# Mutating a nanobody against ENPP4

This site on human ENPP4 posed a problem of mixed chemistry: acidic and basic side chains lay among aromatic ones, across helices, loops and strands. A binder had to cover nonpolar surface while supplying partners for the polar groups that it shielded from water.

Target sequence: LPPKLLLVSFDGFRADYLKNYEFPHLQNFIKEGVLVEHVKNVFITKTFPNHYSIVTGLYEESHGIVANSMYDAVTKKHFSDSNDKDPFWWNEAVPIWVTNQLQENRSSAAAMWPGTDVPIHDTISSYFMNYNSSVSFEERLNNITMWLNNSNPPVTFATLYWEEPDASGHKYGPEDKENMSRVLKKIDDLIGDLVQRLKMLGLWENLNVIITSDHGMTQCSQDRLINLDSCIDHSYYTLIDLSPVAAILPKINRTEVYNKLKNCSPHMNVYLKEDIPNRFYYQHNDRIQPIILVADEGWTIVLNESSQKLGDHGYDNSLPSMHPFLAAHGPAFHKGYKHSTINIVDIYPMMCHILGLKPHPNNGTFGHTKCLLVDQWCI

Starting nanobody: EVQLVESGGGLVQPGGSLRLSCAASGFTFDDSAMSWVRQAPGKGLEWVADIYQDGSEKYYVDSVKGRFTISRDNAKKSLYLQMNSLRAEDTAVYYCAKESYDILTGWSFDYRGQGTLVTVSS

Structure prediction before any mutation:
């Protein structure tokens, strides 16, 4: 019988929420499985790049999904809400669900994980839902469990995506204890529902389940705005992405644009592409623009308007506020084991090991996660 | 097209009450979470409260908790804000807003009306 894996993401679940709020259902899940307290994600700390890094094991410069808004200067294509399903954007890497379903007698299923409704290398997830934020968690769970139970060839890899607590973190800010406590309690109830459904369907004992997230959330304020319009005229550049990492395509000489921006705010770093810090692994892709602006934590780059958000993400990936967690349970995992930190790119080779797949070349290190696994010698 | 028409603002003394209304059209009201946002003179927009599509959950900014109550009537496509124990710092233009979530851009709200001015002054 082939091993099975369900990968679940709750978007924007900051690692320290686990310490600062109560999660009886998630704590029971962890108690019977494993916890990684911090996952160091990839820069920029945005939704699409980090979800693709989980399933490819690659830094953003290598998998090509370098932001939630992108421009490819060679093809003149824009990545946006109306064309994010063009395979062109996704084809610089092979995600694990493609590798999985190309194996004999295996299929993959997806409930809204970014990219799973796109034919990548002419291969789309065998079962999938088109993205629609109005679809309830229960309906997503019903589809995933139906596919895990009733598919031929069997579904051996499944993904499930949920928009919270990211949506509420943006709206209320992560420091709003009362509102976030209510939101996080609802998420814990969804985790309880997930575990209960898997038990009721007879899936729980033989299914590996990973619960993780793509990034955290930091508090923003109307007192911490960087007004780009006060530094540079719109006519000098095309704005590809705005905050907290702005992507600037100069319309005039790049050095001239850089000089107009470099002293704009003490709360923003301005980088020529070749000067982006090496630790970001964020340089070697044509979709990374010639100038990027990186706001300090909690600062928002705006044009000429106030910001709508009280919380945001996308900041430097060294910031603890940007880090999610990982929890896992199932036959491949130890019970009651806690680990401090992994890199988000390490999740891919671990998943490939669990599924018996040969990983594509990637940036993950299997050794970082082997202590989570029962079939590995952990020293 | 999305239309949001706010009403019910006015001049009140501190400690007074007002009830704001918003008439919505041009979208499926029952499918959208709704917010009240406000803008005090010389300040940026501040989110005040929101309410789920079905009215089941209501959330408030700390400064108004216990004093304001958001509600909706989906049959009338209307959003309300009951404001009690008003304070000078509640002085602002209040806007009704339709919420949306996009996986690429995250949570946002769209306010298209003129708003309704609330002035709290002795």
């Amino acid at each position: 019988l082939p091993p099975k894996l369900l990968l679940v993401s709750f978007d924007g679940f900051r690692a320290d929420y686990l310490k600062n709020y109560e999660f009886p259902h998630l704590q029971n899940f962890i108690k019977e499985g494993v916890l990684v307290e911090h996952v160091k994600n990839v820069f920029i700390t945005k939704t699409f790049p980090n979800h693709y890094s989980i399933v490819t094991g690659l830094y953003e410069e290598s998998h090509g999904i370098v932001a939630n808004s992108m421009y490819d200067a060679v093809t003149k294509k824009h990545f946006s809400d109306s064309n994010d399903k063009d395979p062109f954007w996704w084809n610089e890497a092979v995600p694990i669900w493609v590798t999985n379903q190309l194996q004999e007698n295996r299929s993959s299923a997806a409930a809204m994980w970014p990219g799973t409704d796109v034919p990548i290398h002419d291969t789309i997830s065998s079962y999938f839902m088109n993205y629609n934020s109005s679809v309830s968690f229960e309906e997503r769970l019903n589809n995933i469990t139906m596919w895990l139970n009733n598919s031929n060839p069997p579904v051996t890899f499944a993904t499930l995506y949920w928009e919270e607590p990211d949506a509420s973190g943006h709206k209320y800010g992560p420091e709003d204890k009362e509102n976030m406590s209510r939101v996080l309690k609802k998420i814990d109830d969804l985790i309880g529902d997930l575990v209960q459904r898997l038990k009721m369907l007879g899936l729980w004992e033989n299914l590996n389940v990973i619960i993780t997230s793509d990034h955290g959330m930091t508090q923003c304020s109307q007192d911490r705005l960087i007004n780009l319009d006060s530094c540079i005229d719109h006519s000098y550049y095309t704005l590809i992405d705005l905050s907290p990492v702005a992507a600037i395509l100069p319309k005039i000489n790049r050095t001239e644009v850089y000089n107009k921006l470099k002293n704009c705010s003490p709360h923003m770093n301005v980088y020529l592409k070749e000067d982006i810090p090496n630790r970001f692994y964020y340089q070697h892709n044509d979709r990374i623009q010639p100038i990027i602006l990186v706001a300090d934590e909690g600062w928002t780059i705006v044009l000429n308007e106030s910001s709508q958000k009280l919380g945001d993400h996308g900041y430097d990936n060294s910031l603890p506020s940007m880090h999610p967690f990982l929890a896992a349970h199932g036959p491949a995992f130890h019970k009651g084991y806690k680990h401090s930190t992994i890199n988000i790119v390490d999740i891919y080779p671990m998943m490939c090991h669990i599924l018996g797949l040969k990983p594509h070349p990637n940036n993950g290190t299997f050794g970082h996660t082997k202590c989570l696994l029962v079939d590995q010698w952990c020293i | 097209e999305v239309q949001l028409v706010e009403s019910g603002g006015g001049l009140v003394q501190p400690g007074g009450s007002l009830r704001l209304s918003c008439a919505a059209s041009g979208f499926t009201f029952d499918d959208s979470a709704m917010s009240w946002v406000r803008q005090a003179p010389g300040k940026g927009l501040e989110w005040v409260a929101d309410i789920y599509q079905d009215g089941s959950e209501k959330y408030y900014v700390d400064s108004v908790k216990g004093r304001f109550t958001i509600s909706r009537d989906n049959a009338k496509k209307s959003l309300y804000l009951q404001m009690n124990s008003l304070r000078a710092e509640d002085t602002a233009v209040y806007y009704c807003a339709k919420e949306s979530y996009d996986i690429l851009t995250g949570w946002s709200f769209d306010y298209r009306g003129q708003g309704t001015l609330v002035t709290v002054s002795s």

All structures here were computed, and every gain, loss or lack of change is likewise an estimate rather than a measurement. Residues are numbered sequentially along each chain, not by an antibody scheme. Each mutant was made from, and compared with, the best design so far, called the baseline.

In the starting model, the binder's CDR2 and nearby framework met target K171, Y172, R182 and K186. CDR3 stretched from target K171 to F48 and D81.

## Y52→W / W107→Y

Y52→W / W107→Y was predicted to be neutral, and the baseline stood. In CDR2, Y52 had only grazed target K186, whereas tryptophan rested against it and hydrogen-bonded to target Y172. In CDR3, the smaller Y107 kept target H170 and K171 but gave up A167, Q308 and K309. A gain and a loss may have cancelled.

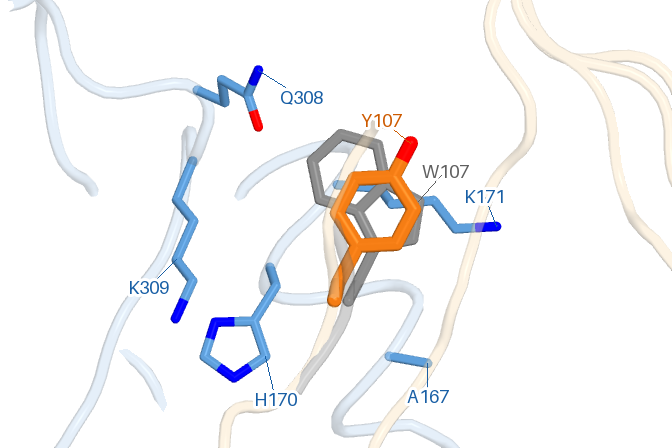
W107→Y beside target H170, K171 and K309, with the old side chain gray, the new one orange and target residues blue. These views use one predicted model apiece and draw its polar contacts as dashes; the description keeps to bonds found in a majority of the models.

## S32→Y / D102→N / W107→Y

Predicted affinity was lower for S32→Y / D102→N / W107→Y, which was dropped. In CDR3, N102 replaced a like-charge approach to target D81 with a hydrogen bond, but Y107 retained only target K171. Position 32, in CDR1, made no lasting contact either way. The lost packing plausibly outweighed the relief of repulsion.

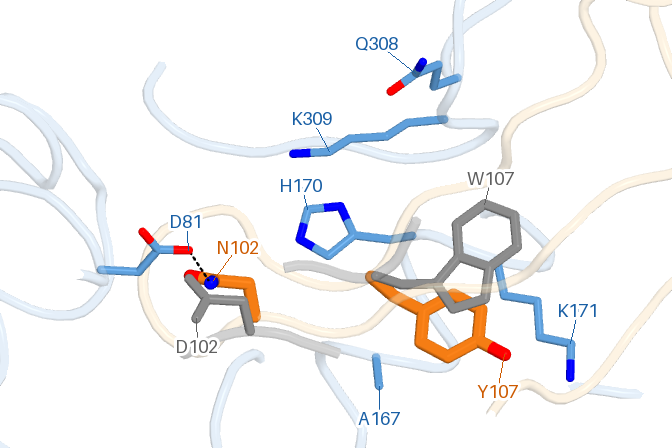
W107→Y and D102→N with target D81, H170 and K171.

## I103→L

I103→L left predicted affinity about the same and was not kept. Like isoleucine, leucine at this CDR3 position lay against target F48, Y131 and Y161, and it also reached P114. Next door, binder L104 lost its backbone hydrogen bond to target N68. Reshaping a side chain of the same size apparently offered little.

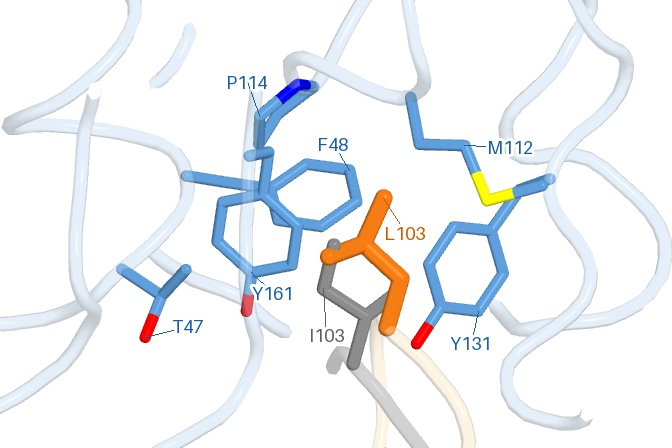
I103→L among target F48, P114, Y131 and Y161.

## D102→N / I103→W

D102→N / I103→W was predicted to boost binding and became the baseline. W103 kept target F48, Y131 and Y161 and added M112, W113 and P114, suggesting that the broad indole filled this nonpolar pocket more fully. N102 made little contact but removed the negative charge near target D81. Neither mutation was tested alone, so their shares remained unknown.

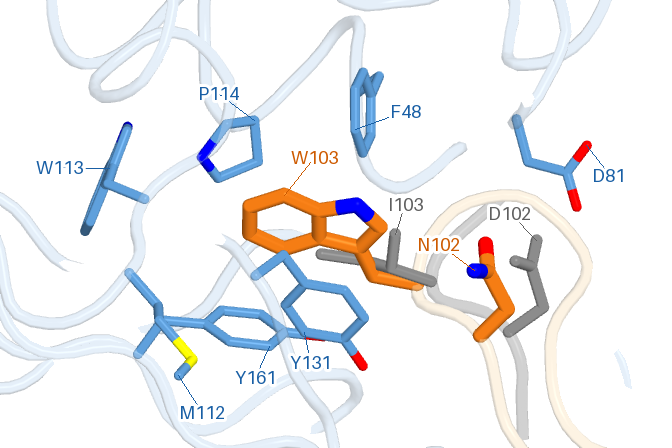
I103→W and D102→N with target F48, D81, M112, W113 and P114.

## S32→Y / W107→Y

The predicted effect of S32→Y / W107→Y was slightly negative, so the baseline was unchanged. Y32 again found no steady partner. W107 had touched target H170, K171 and K309, while tyrosine touched only K171, and binder E99 stopped packing against that lysine. Thinner coverage of this helix was a likely cause.

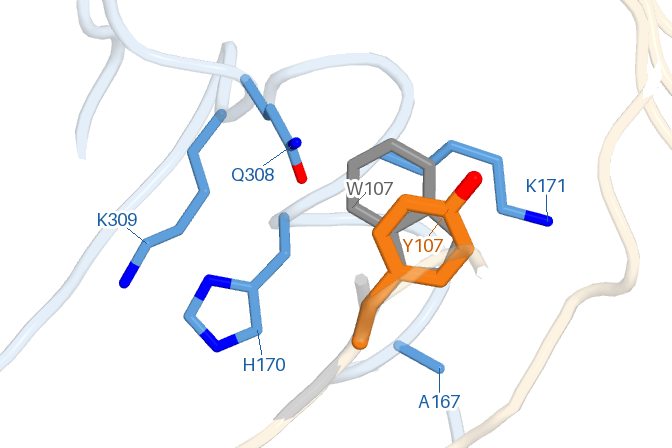
W107→Y near target H170, K171 and K309.

## N102→R / W103→I / W107→Y

N102→R / W103→I / W107→Y was expected to reduce affinity greatly and was discarded. I103 lost target M112 and W113, and Y107 lost target K309. R102 lay against target D81 without forming a salt bridge. The result fitted a need for bulk at binder position 103, though the three effects could not be separated.

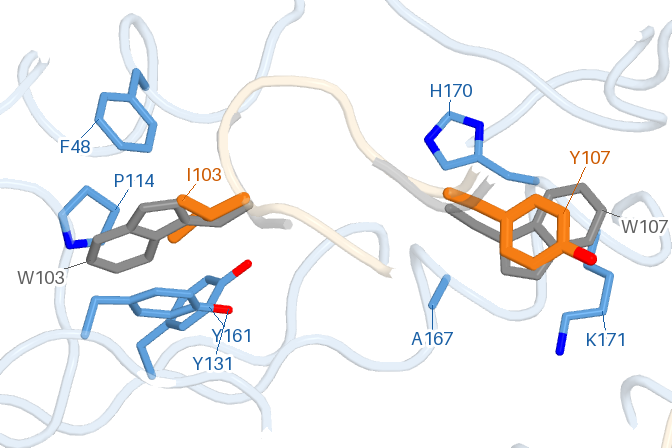
W103→I and W107→Y with target F48, Y131, Y161, H170 and K171.

## L104→Q / T105→R / W107→F / Y111→H

Together, L104→Q / T105→R / W107→F / Y111→H had a neutral predicted effect, and none of these CDR3 mutations was retained. Q104 traded packing against target F79 and D84 for contact with S80 and hydrogen bonds to the backbone of N68 and D81. T105 had only brushed target K309, whereas R105 formed a salt bridge with D81.

Perhaps offsetting this, F107 touched only target K171, H111 lost a marginal contact with target Q308, and binder E57 lost its salt bridge to target K186.

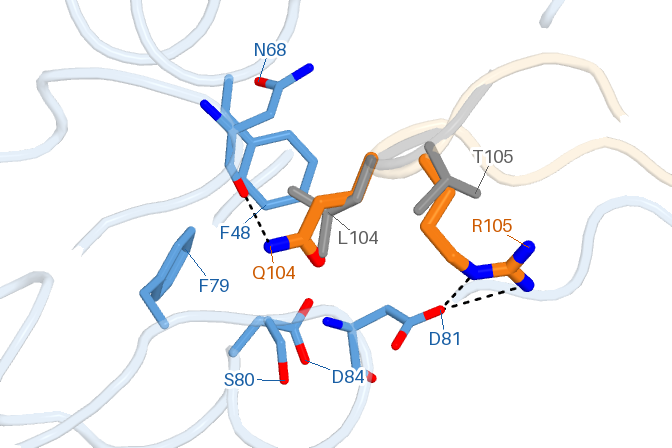
L104→Q and T105→R beside target N68, F79, S80 and D81.

## L104→Q

Alone, L104→Q was predicted to be neutral and was not adopted. Glutamine kept target F48, N68 and D81, lost F79 and D84, and added a hydrogen bond to the N68 backbone. Polar bonding seemed to compensate for the nonpolar contact it replaced.

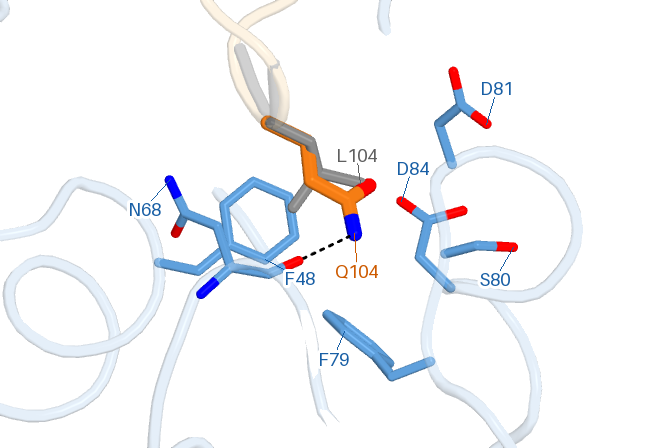
L104→Q with target F48, N68, F79, D81 and D84.

## K98→R / L104→Q / T105→R

Predicted affinity was slightly higher with K98→R / L104→Q / T105→R, and all three were carried forward. Q104 bonded to the backbone of target N68 and D81, while R105 paired with the D81 carboxylate, which threonine had not engaged. Since Q104 alone had been neutral, this salt bridge was a plausible source of the gain. Position 98, also in CDR3, had no steady target contact before or after, but an indirect contribution was possible.

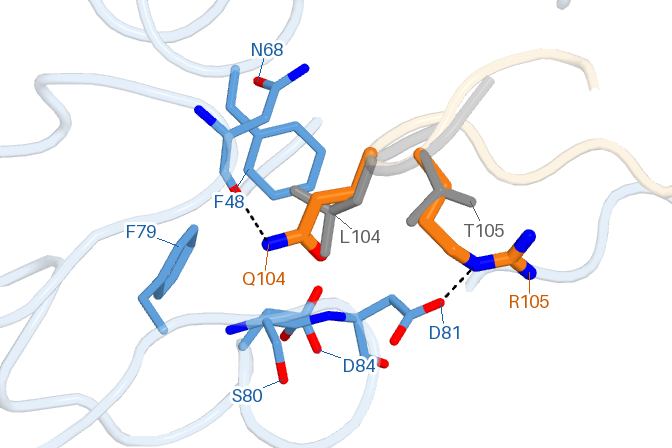
L104→Q and T105→R with target F48, N68, S80 and D81.

## D54→S / W107→F

D54→S / W107→F made no appreciable difference to predicted affinity, so the baseline stayed. Neither residue at CDR2 position 54 engaged the target. F107 held target H170 and K171 but released K309. Elsewhere, binder K43 gained a salt bridge to target D223, while binder E57 lost one to target R182.

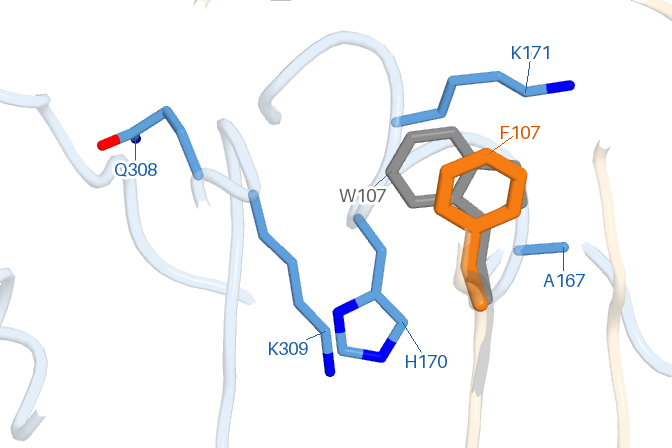
W107→F beside target H170, K171 and K309.

## Y52→W / W107→F

Y52→W / W107→F was expected to enhance affinity slightly and became the baseline. W52 preserved the packing against target K186 and added a hydrogen bond to Y172, while F107 still covered target H170 and K171 without reaching K309. W107→F had previously appeared only in neutral mutants, which pointed toward W52 without isolating it.

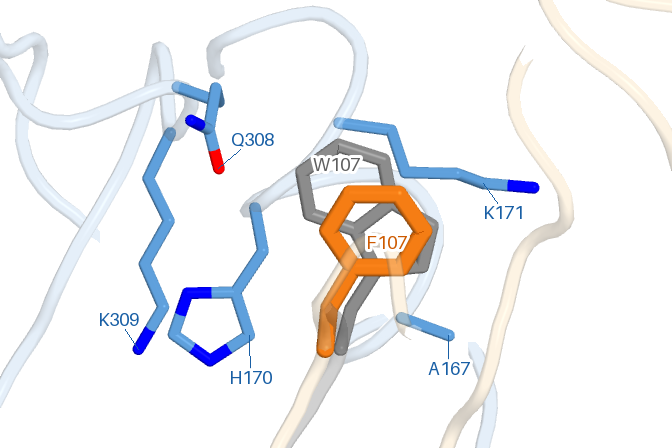
W107→F with target A167, H170, K171 and K309.

## S32→Y / D54→S / Y111→H

The predicted effect of S32→Y / D54→S / Y111→H was neutral, and the mutant was set aside. None of these positions, one in each CDR, held a steady target contact before or after mutation, consistent with the lack of change.

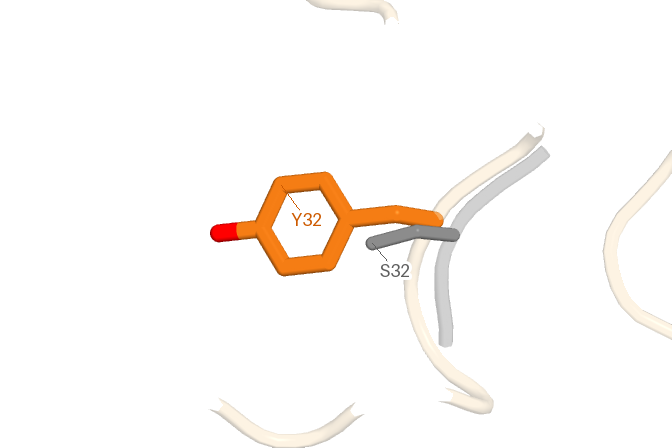
S32→Y, with no target residue near enough to be drawn.

## Y101→K

Y101→K was predicted to be deleterious, so tyrosine stayed at this CDR3 position. Lysine preserved contacts with target S133, E163 and A167 but exchanged the hydrogen bond to D166 for a salt bridge with E164. Binder W52 also lost its bond to target Y172. Even on this acidic patch, a flexible cation apparently could not replace a rigid ring and its hydroxyl.

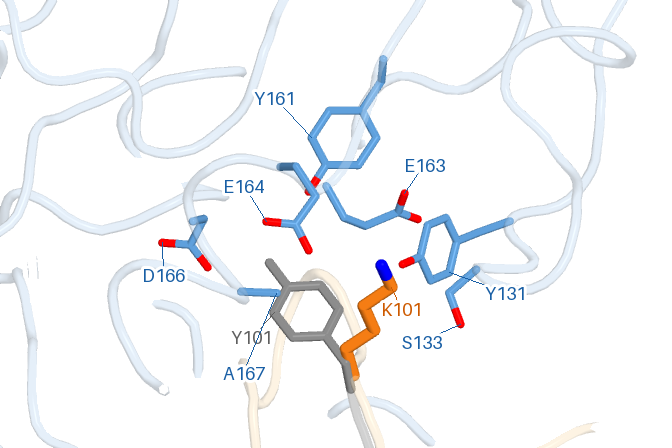
Y101→K among target S133, E163, E164, D166 and A167.

## Y59→F / Y101→L

Y59→F / Y101→L was predicted to diminish binding and was not kept. In CDR2, F59 touched the same target residues as tyrosine: Y172, N179, R182 and V183. L101 still lay against target E163 and A167 but could not hydrogen-bond to D166. Binder W52 and L45 also lost bonds to target Y172 and S306, respectively. Both replacements of Y101 thus suggested that its D166 bond mattered, although a cost from F59 was not excluded.

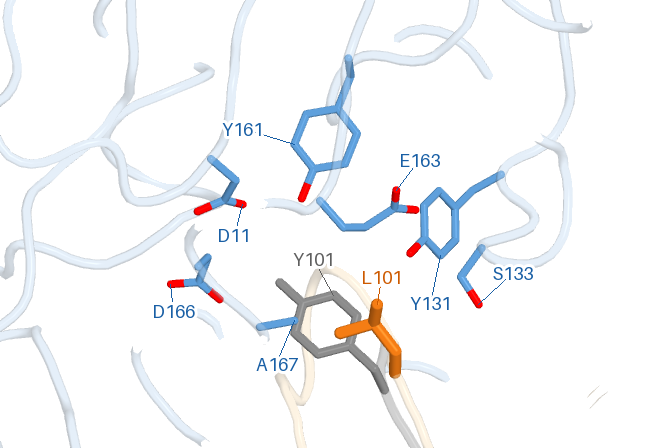
Y101→L with target S133, E163, D166 and A167.

## The resulting design

The best design overall came from the Y52→W / W107→F mutant and carried Y52→W / K98→R / D102→N / I103→W / L104→Q / T105→R / W107→F. Its predicted affinity was far higher than that of the starting nanobody, and its interface was modelled with confidence.

Final sequence: EVQLVESGGGLVQPGGSLRLSCAASGFTFDDSAMSWVRQAPGKGLEWVADIWQDGSEKYYVDSVKGRFTISRDNAKKSLYLQMNSLRAEDTAVYYCARESYNWQRGFSFDYRGQGTLVTVSS

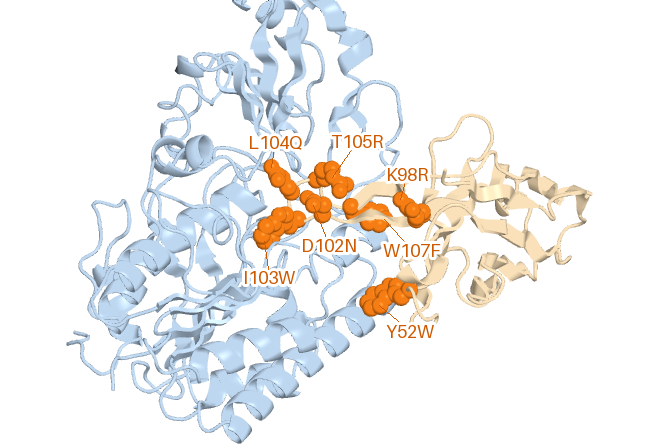
The final complex, with the target pale blue, the binder pale orange and side chains that differ from the start as orange spheres.

## What this target wants from a binder

The predictions favored a large aromatic at binder position 103, in the pocket lined by target F48, M112, W113, P114, Y131 and Y161, and tyrosine at binder position 101, bonded to target D166. Around target D81, they favored neutral N102 and cationic R105, each adopted alongside other mutations, while position 104 accepted leucine or glutamine. Tryptophan or phenylalanine at 107 covered target H170 and K171, and W52 offered a hydrogen bond to target Y172.

Charge pairs supported the rest of the modelled interface, although they were never mutated: binder D50 and E99 with target K171, binder E57 with target R182 and K186, and binder K65 with target D176 and E178.

The predictions argued against replacing Y101 and, less directly, against shrinking W103 or placing an acid near target D81. Tyrosine at 107 never appeared in an improved mutant, and mutating the non-contacting positions 32, 54 and 111 brought no predicted benefit.